# Fitting a minibinder to an SCO family protein

The target is an SCO family protein from Pseudomonadota, possibly a single domain of it, and the site poses a problem of mixed chemistry. A cysteine-bearing loop presents polar backbone groups beside helices that carry aromatic, aliphatic and charged side chains. A 66-residue minibinder has to cover the nonpolar surface without leaving buried polar groups unpaired.

Target sequence: MLTACSEPAQFKSTDISGADWGKDFALVDHNGIPRGLKDFRGKAVLVFFGYTQCPDVCPTTLASMRDALALMGGDASRVQVVFITLDPARDSAELLAQYVPAFHPSFLGLRGDEAGTAELAKDFRVFYSKQVGTTPNSYSIDHSTGSYVFDPQGRLRLLVRHGELPGNVAADLKLLLAGK

Starting binder: GISLEELIRLFLREYYRYSPRRNDPATAKYYFLFFRNRFPEEFEELRKRYSEEELFRIFEREFFRQ

This is the structural model for those sequences.
Amino acid sequence: MLTACSEPAQFKSTDISGADWGKDFALVDHNGIPRGLKDFRGKAVLVFFGYTQCPDVCPTTLASMRDALALMGGDASRVQVVFITLDPARDSAELLAQYVPAFHPSFLGLRGDEAGTAELAKDFRVFYSKQVGTTPNSYSIDHSTGSYVFDPQGRLRLLVRHGELPGNVAADLKLLLAGK
Amino acid sequence: GISLEELIRLFLREYYRYSPRRNDPATAKYYFLFFRNRFPEEFEELRKRYSEEELFRIFEREFFRQ
Repeated sequence: MLTACSEPAQFKSTDISGADWGKDFALVDHNGIPRGLKDFRGKAVLVFFGYTQCPDVCPTTLASMRDALALMGGDASRVQVVFITLDPARDSAELLAQYVPAFHPSFLGLRGDEAGTAELAKDFRVFYSKQVGTTPNSYSIDHSTGSYVFDPQGRLRLLVRHGELPGNVAADLKLLLAGK
Repeated sequence: GISLEELIRLFLREYYRYSPRRNDPATAKYYFLFFRNRFPEEFEELRKRYSEEELFRIFEREFFRQ
């Protein structure tokens, strides 16, 4: 019989604690309010990079995060989901305000300019490229998937893969909120 | 031409793939906004005959039939 009183946390998602990248952001949310990671201390923060003309990954991710929060009961109030657009040219603050809160009223859509977006994506190791469509405004964006999770102290902790089950996300978030 | 419902079905066949959330109103709204912003000239032509709310209700109905 093992008598260990403190086991290491076992996350369902990839533990990336100690990474020297992806440490912060500074953008404007869909309500016009400047936001950085420091504004969410005391909460676990899940950051997802996408855009509103993404045919699959983005709506699936946002719906899954809503479902994860629903599994967390009262703990959901200690989670902030942040959607960062890779497509500021088409994703206006007005559009983000219609799109992002439709999934959950607490979700925030964040937007920068083109250069700032590219710099931030590079810092988070998010790759993206436009794929030309039939007209200049019909492009798609191929991009890295996955969500980045910070603990309540603002430390980057987890990489949640696309397709992770909402129950697993909820369990990981609860561990972070418990100090693990 | 084609009816509004057929246009919506063609759009959904091209862009709505592999989603398990067919009865999710938030997902339906996502694709409606996608349709509106991807095809703005076509959307404005439809707006001559329908309010945006009417277009969303028709779109949502077709979305839930997928």

All structures here are computed, as is every judgment that a replacement strengthens, weakens or maintains binding; nothing is measured. Each variant is compared with the parent sequence, meaning the best design up to that point.

## R17V/F34Y/R38N

This variant is predicted to bind worse. In the parent, binder R17 only grazes target P55 and D56, F34 rests against target Q53 and P55, and R38 hydrogen-bonds to the backbone of target S138. Asparagine may be too short for that bond, and tyrosine brings a hydroxyl to a packing position. The variant cannot be placed reliably, and the three effects cannot be separated.

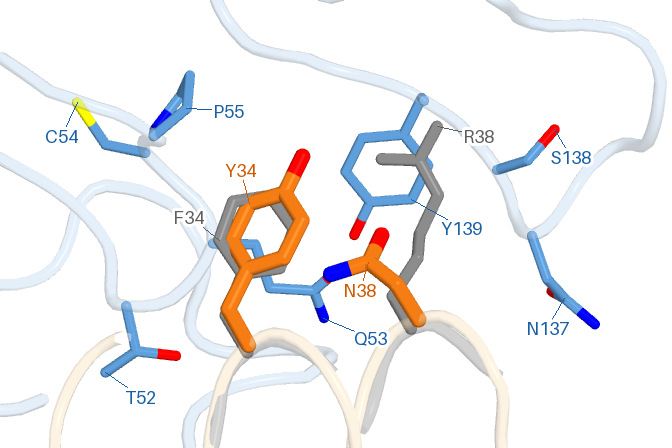
F34Y and R38N near target Q53, P55 and S138, with old side chains in gray, new ones in orange and target residues in blue. The close-ups each come from a single predicted structure, whose polar contacts are dashed; the discussion ignores those that don't recur across predictions.

## R38H

On its own, R38H is predicted to destabilize the complex. The binder's arginine both packs against target S138 and bonds to its backbone. Histidine is shorter and more rigid, so lost reach is a plausible cause, although its position is uncertain.

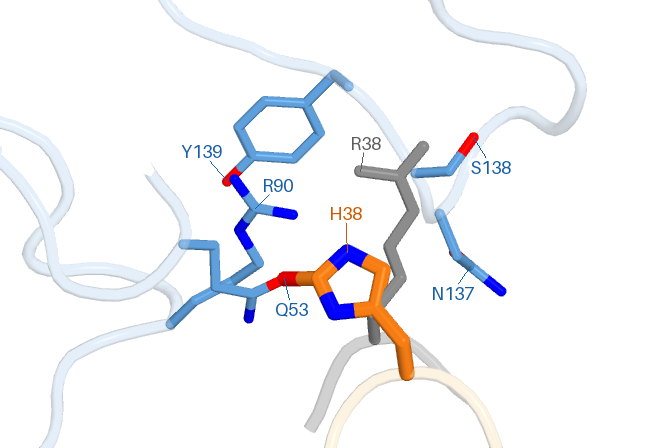
R38H beside target N137, S138 and Y139.

## S19R/Y30Q/R36K

By the model, this combination is much less likely to bind. Binder Y30 lies among target T52, C54, P59, Y99 and F103, hydrogen-bonding to the backbone of Y51, T52 and C54. Glutamine can form hydrogen bonds but has no ring to fill that pocket. This is my main suspect, though R36K also alters the partner of target Q98, and S19R adds bulk near target D56 and T60.

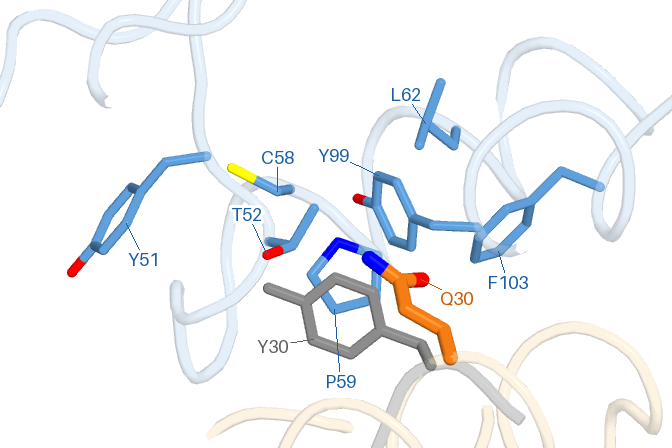
Y30Q among target Y51, T52, P59, Y99 and F103, with the variant overlaid on the parent's pose.

## L33E

The L33E variant is predicted to bind far worse. The binder's leucine covers target L95, Q98 and Y99, a largely nonpolar patch. No dependable structure emerges for glutamate, but a carboxylate here would presumably give up water without finding a countercharge.

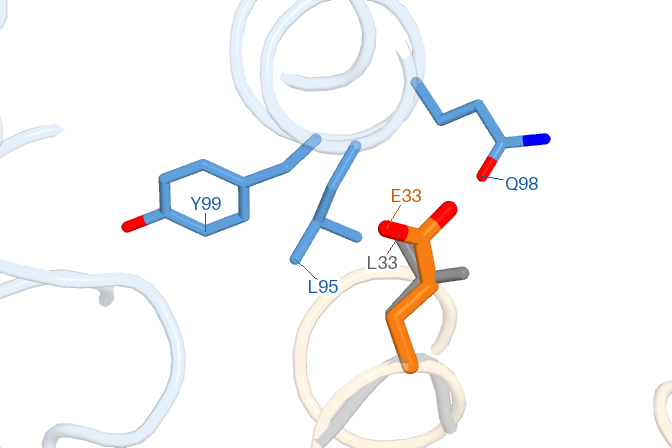
L33E against target L95, Q98 and Y99, with the variant superposed on the parent's pose.

## D24Q/Y31F

Together these replacements make binding less likely, by the model. Binder D24 forms a salt bridge with target R66, while Y31 stacks against target P55 and P59 and hydrogen-bonds to the P55 backbone. Glutamine removes the charge and phenylalanine the hydroxyl, so either loss could be responsible.

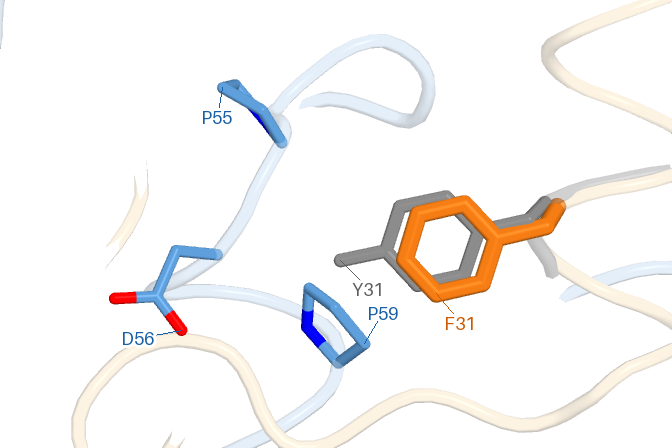
Y31F near target P55, D56 and P59, with the variant laid over the parent's pose.

## R21S/L33V/R36A

This set is predicted to destabilize the complex severely. Binder R21 touches target A63, hydrogen-bonds to S64 and pairs with D67, though it also sits near the like charge of R66. Serine probably cannot span that distance, valine offers target L95 and Y99 less surface than leucine, and alanine cannot replace the bond from R36 to target Q98. All three side chains shrink at once, so none can be singled out.

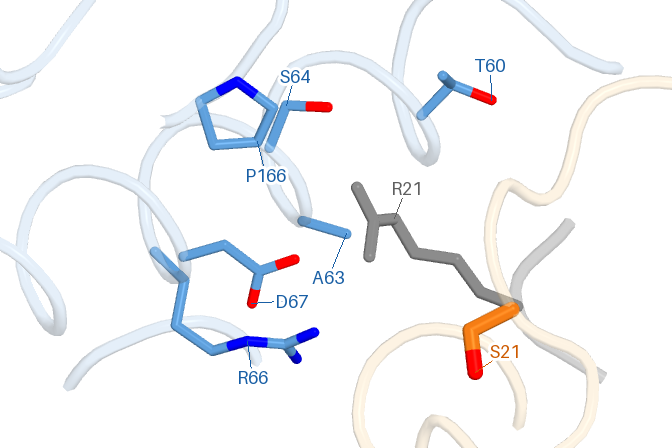
R21S near target A63, S64, R66 and D67, with the variant placed on the parent's pose.

## D24N/R38I

Predicted binding is much worse with this pair. Asparagine keeps the shape of binder D24 but lacks the charge that complements target R66, and isoleucine has no side-chain donor for the backbone of target S138. Either could matter, and the variant's placement is too uncertain to say more.

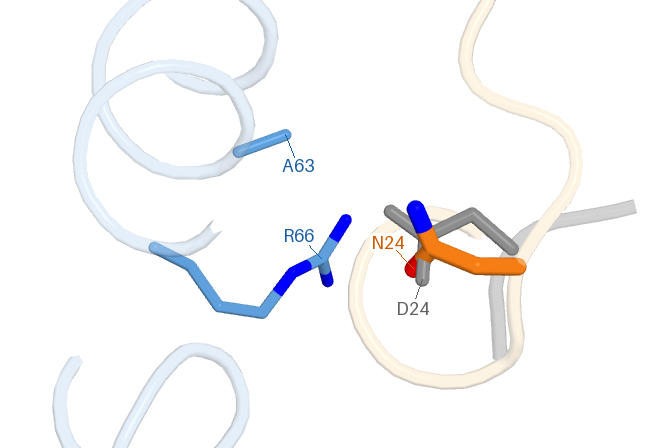
D24N beside target A63 and R66, with the variant overlaid on the parent's pose.

## Y30W/F34M

This pair is predicted to bind better, and it becomes the parent sequence. Binder W30 keeps contact with target T52, P59, Y99 and F103, and now also packs against Y51, C58, L62 and F83. It retains the hydrogen bond to the C54 backbone, while those to Y51 and T52 drop out. The larger indole appears to fill the pocket more completely, which may outweigh the lost bonds.

Binder M34 still covers target Q53 and P55 and adds C54, perhaps because its flexible chain follows the loop closely. Elsewhere, binder A26 picks up target A102, and R38 stops packing on target S138. Neither replacement is tested alone, so the credit belongs to the pair.

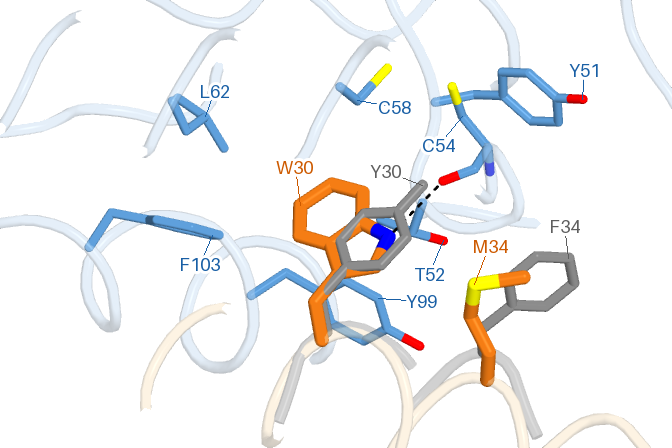
Y30W and F34M with target Y51, T52, C54, C58, L62, Y99 and F103.

## Y18F/D24E

Against the new parent, this variant is far less likely to bind, by the model. Binder Y18 has no lasting contact with the target, so the contacts do not explain any effect of Y18F. Glutamate at 24 keeps the negative charge, but its extra methylene may misplace the carboxylate relative to target R66.

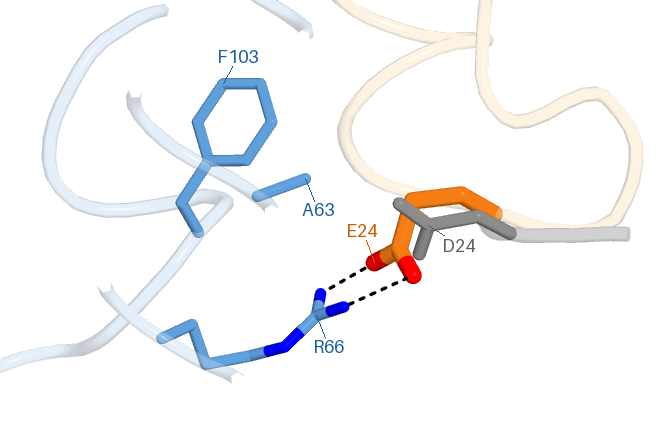
D24E near target A63, R66 and F103.

## D24S/A26V

A large predicted destabilization follows these two replacements. Serine cannot form the salt bridge from binder position 24 to target R66. Binder A26 fits against target A102 and F103, where a branched valine might be crowded, though the pair does not isolate that effect.

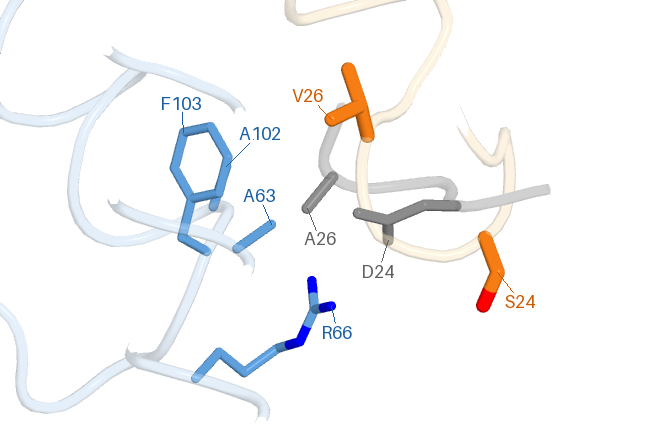
D24S and A26V facing target R66, A102 and F103.

## D24L/L33F/R36K

This variant, too, is predicted to bind far worse. Leucine puts a hydrocarbon where the binder's aspartate meets target R66. In this parent, binder L33 packs on target Y99 and shares a backbone hydrogen bond with it, an arrangement a phenyl ring could disturb. Binder R36 now only brushes target L95 and Q98, so R36K has little to disrupt.

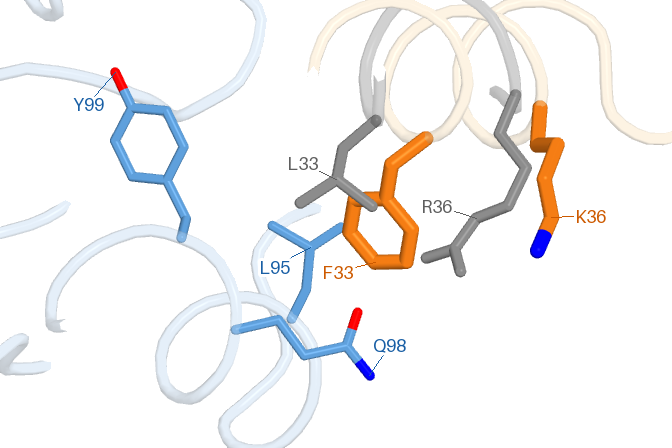
L33F and R36K beside target L95, Q98 and Y99.

## D24S

Even alone, D24S is predicted to destabilize the complex greatly. The simplest reading is that the binder needs its salt bridge to target R66, although aspartate may also shape the binder's own loop. Every variant that replaces D24 fares worse in the model, including the one with glutamate, which suggests that length matters as well as charge. The result also means that A26V need not have caused the earlier loss.

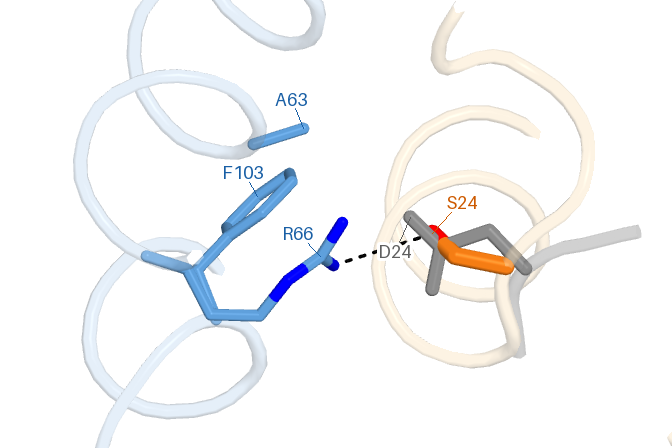
D24S with target A63, R66 and F103.

## Y15M/R22L/A26I

The model makes this combination much less likely to bind. Binder Y15 lies against target P55, and methionine gives up that ring-on-proline packing. Isoleucine may be too bulky for the spot where binder A26 meets target A102 and F103. Binder R22 makes no persistent target contact, and the share of each replacement remains unresolved.

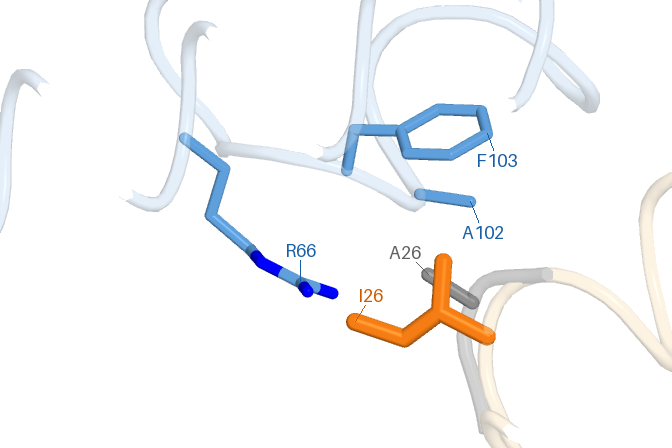
A26I near target R66, A102 and F103.

## R21Y

R21Y is predicted to stabilize the complex and is carried forward. Although binder R21 engages the target in the starting design, it holds no stable contact in the current parent. Tyrosine lies along target T60, A63 and S64 and hydrogen-bonds to D67. The gain probably comes from laying a ring on this helix, and removing a positive charge near target R66 may also help.

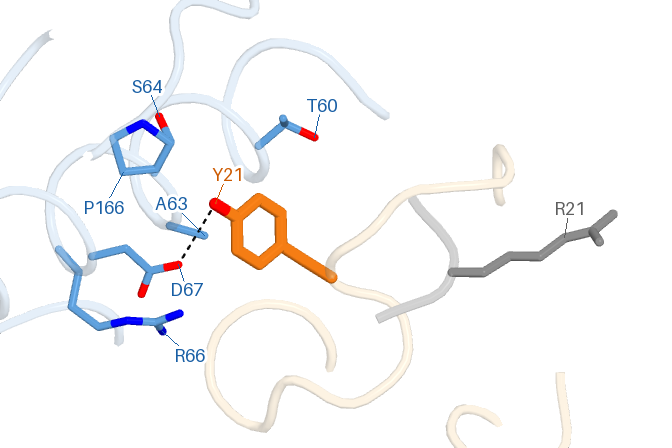
R21Y along target T60, A63, S64 and D67, with the old binder superposed on the new pose.

## P20R/T27V/N37D

These replacements are predicted to bind better as a set, and all are kept. Binder T27 only skims target P59, A63 and F103, whereas valine, similar in shape but nonpolar, packs against F103. Binder D37 preserves the asparagine's hydrogen bond to target Y99 and adds packing on L95 and Y99; a carboxylate may be the better acceptor here. Position 20 stays free of lasting target contacts, so the interface suggests no role for P20R.

Meanwhile, binder Y31 gains packing on target P59, and Y21 loses its contact with target S64 and its bond to D67. The improvement cannot be assigned to any single replacement.

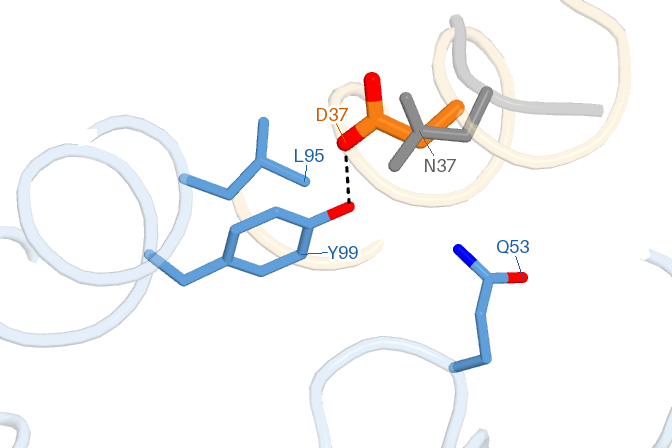
N37D near target Q53, L95 and Y99.

## The resulting design

The best design carries P20R/R21Y/T27V/Y30W/F34M/N37D. It is predicted to bind far better than the starting binder, and its interface is modelled with confidence.

Final binder: GISLEELIRLFLREYYRYSRYRNDPAVAKWYFLMFRDRFPEEFEELRKRYSEEELFRIFEREFFRQ

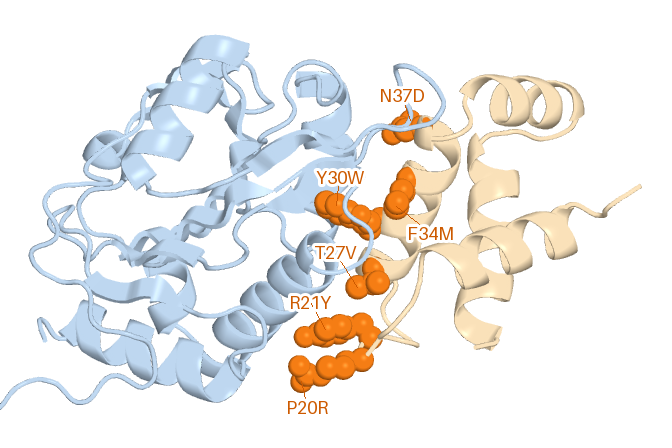
The whole final complex, with the target in pale blue, the binder in pale orange and side chains that differ from the start as orange spheres.

## What this target wants from a binder

The predictions favor a large aromatic at binder position 30, with tryptophan filling the pocket lined by target Y51, T52, C58, P59, L62, F83, Y99 and F103 and bonding to the backbone of T52 and C54. Around it, binder Y15, Y31 and M34 cover target P55, with Y31 also bonding to its backbone. Small nonpolar A26 and V27 meet target F103, and L33 lies against Q98 and Y99.

At the edges, the model prefers aspartate at 24 opposite target R66 and tyrosine at 21 against target T60 and A63. Binder R36 and D37 supply hydrogen bonds to target Q98 and Y99, respectively.

The clearest predicted liabilities, each tested alone, are serine at 24, glutamate at 33 and, in the starting design, histidine at 38. Other replacements of D24, glutamine at 30 and branched side chains at 26 also look unfavorable, though they appear only in combinations.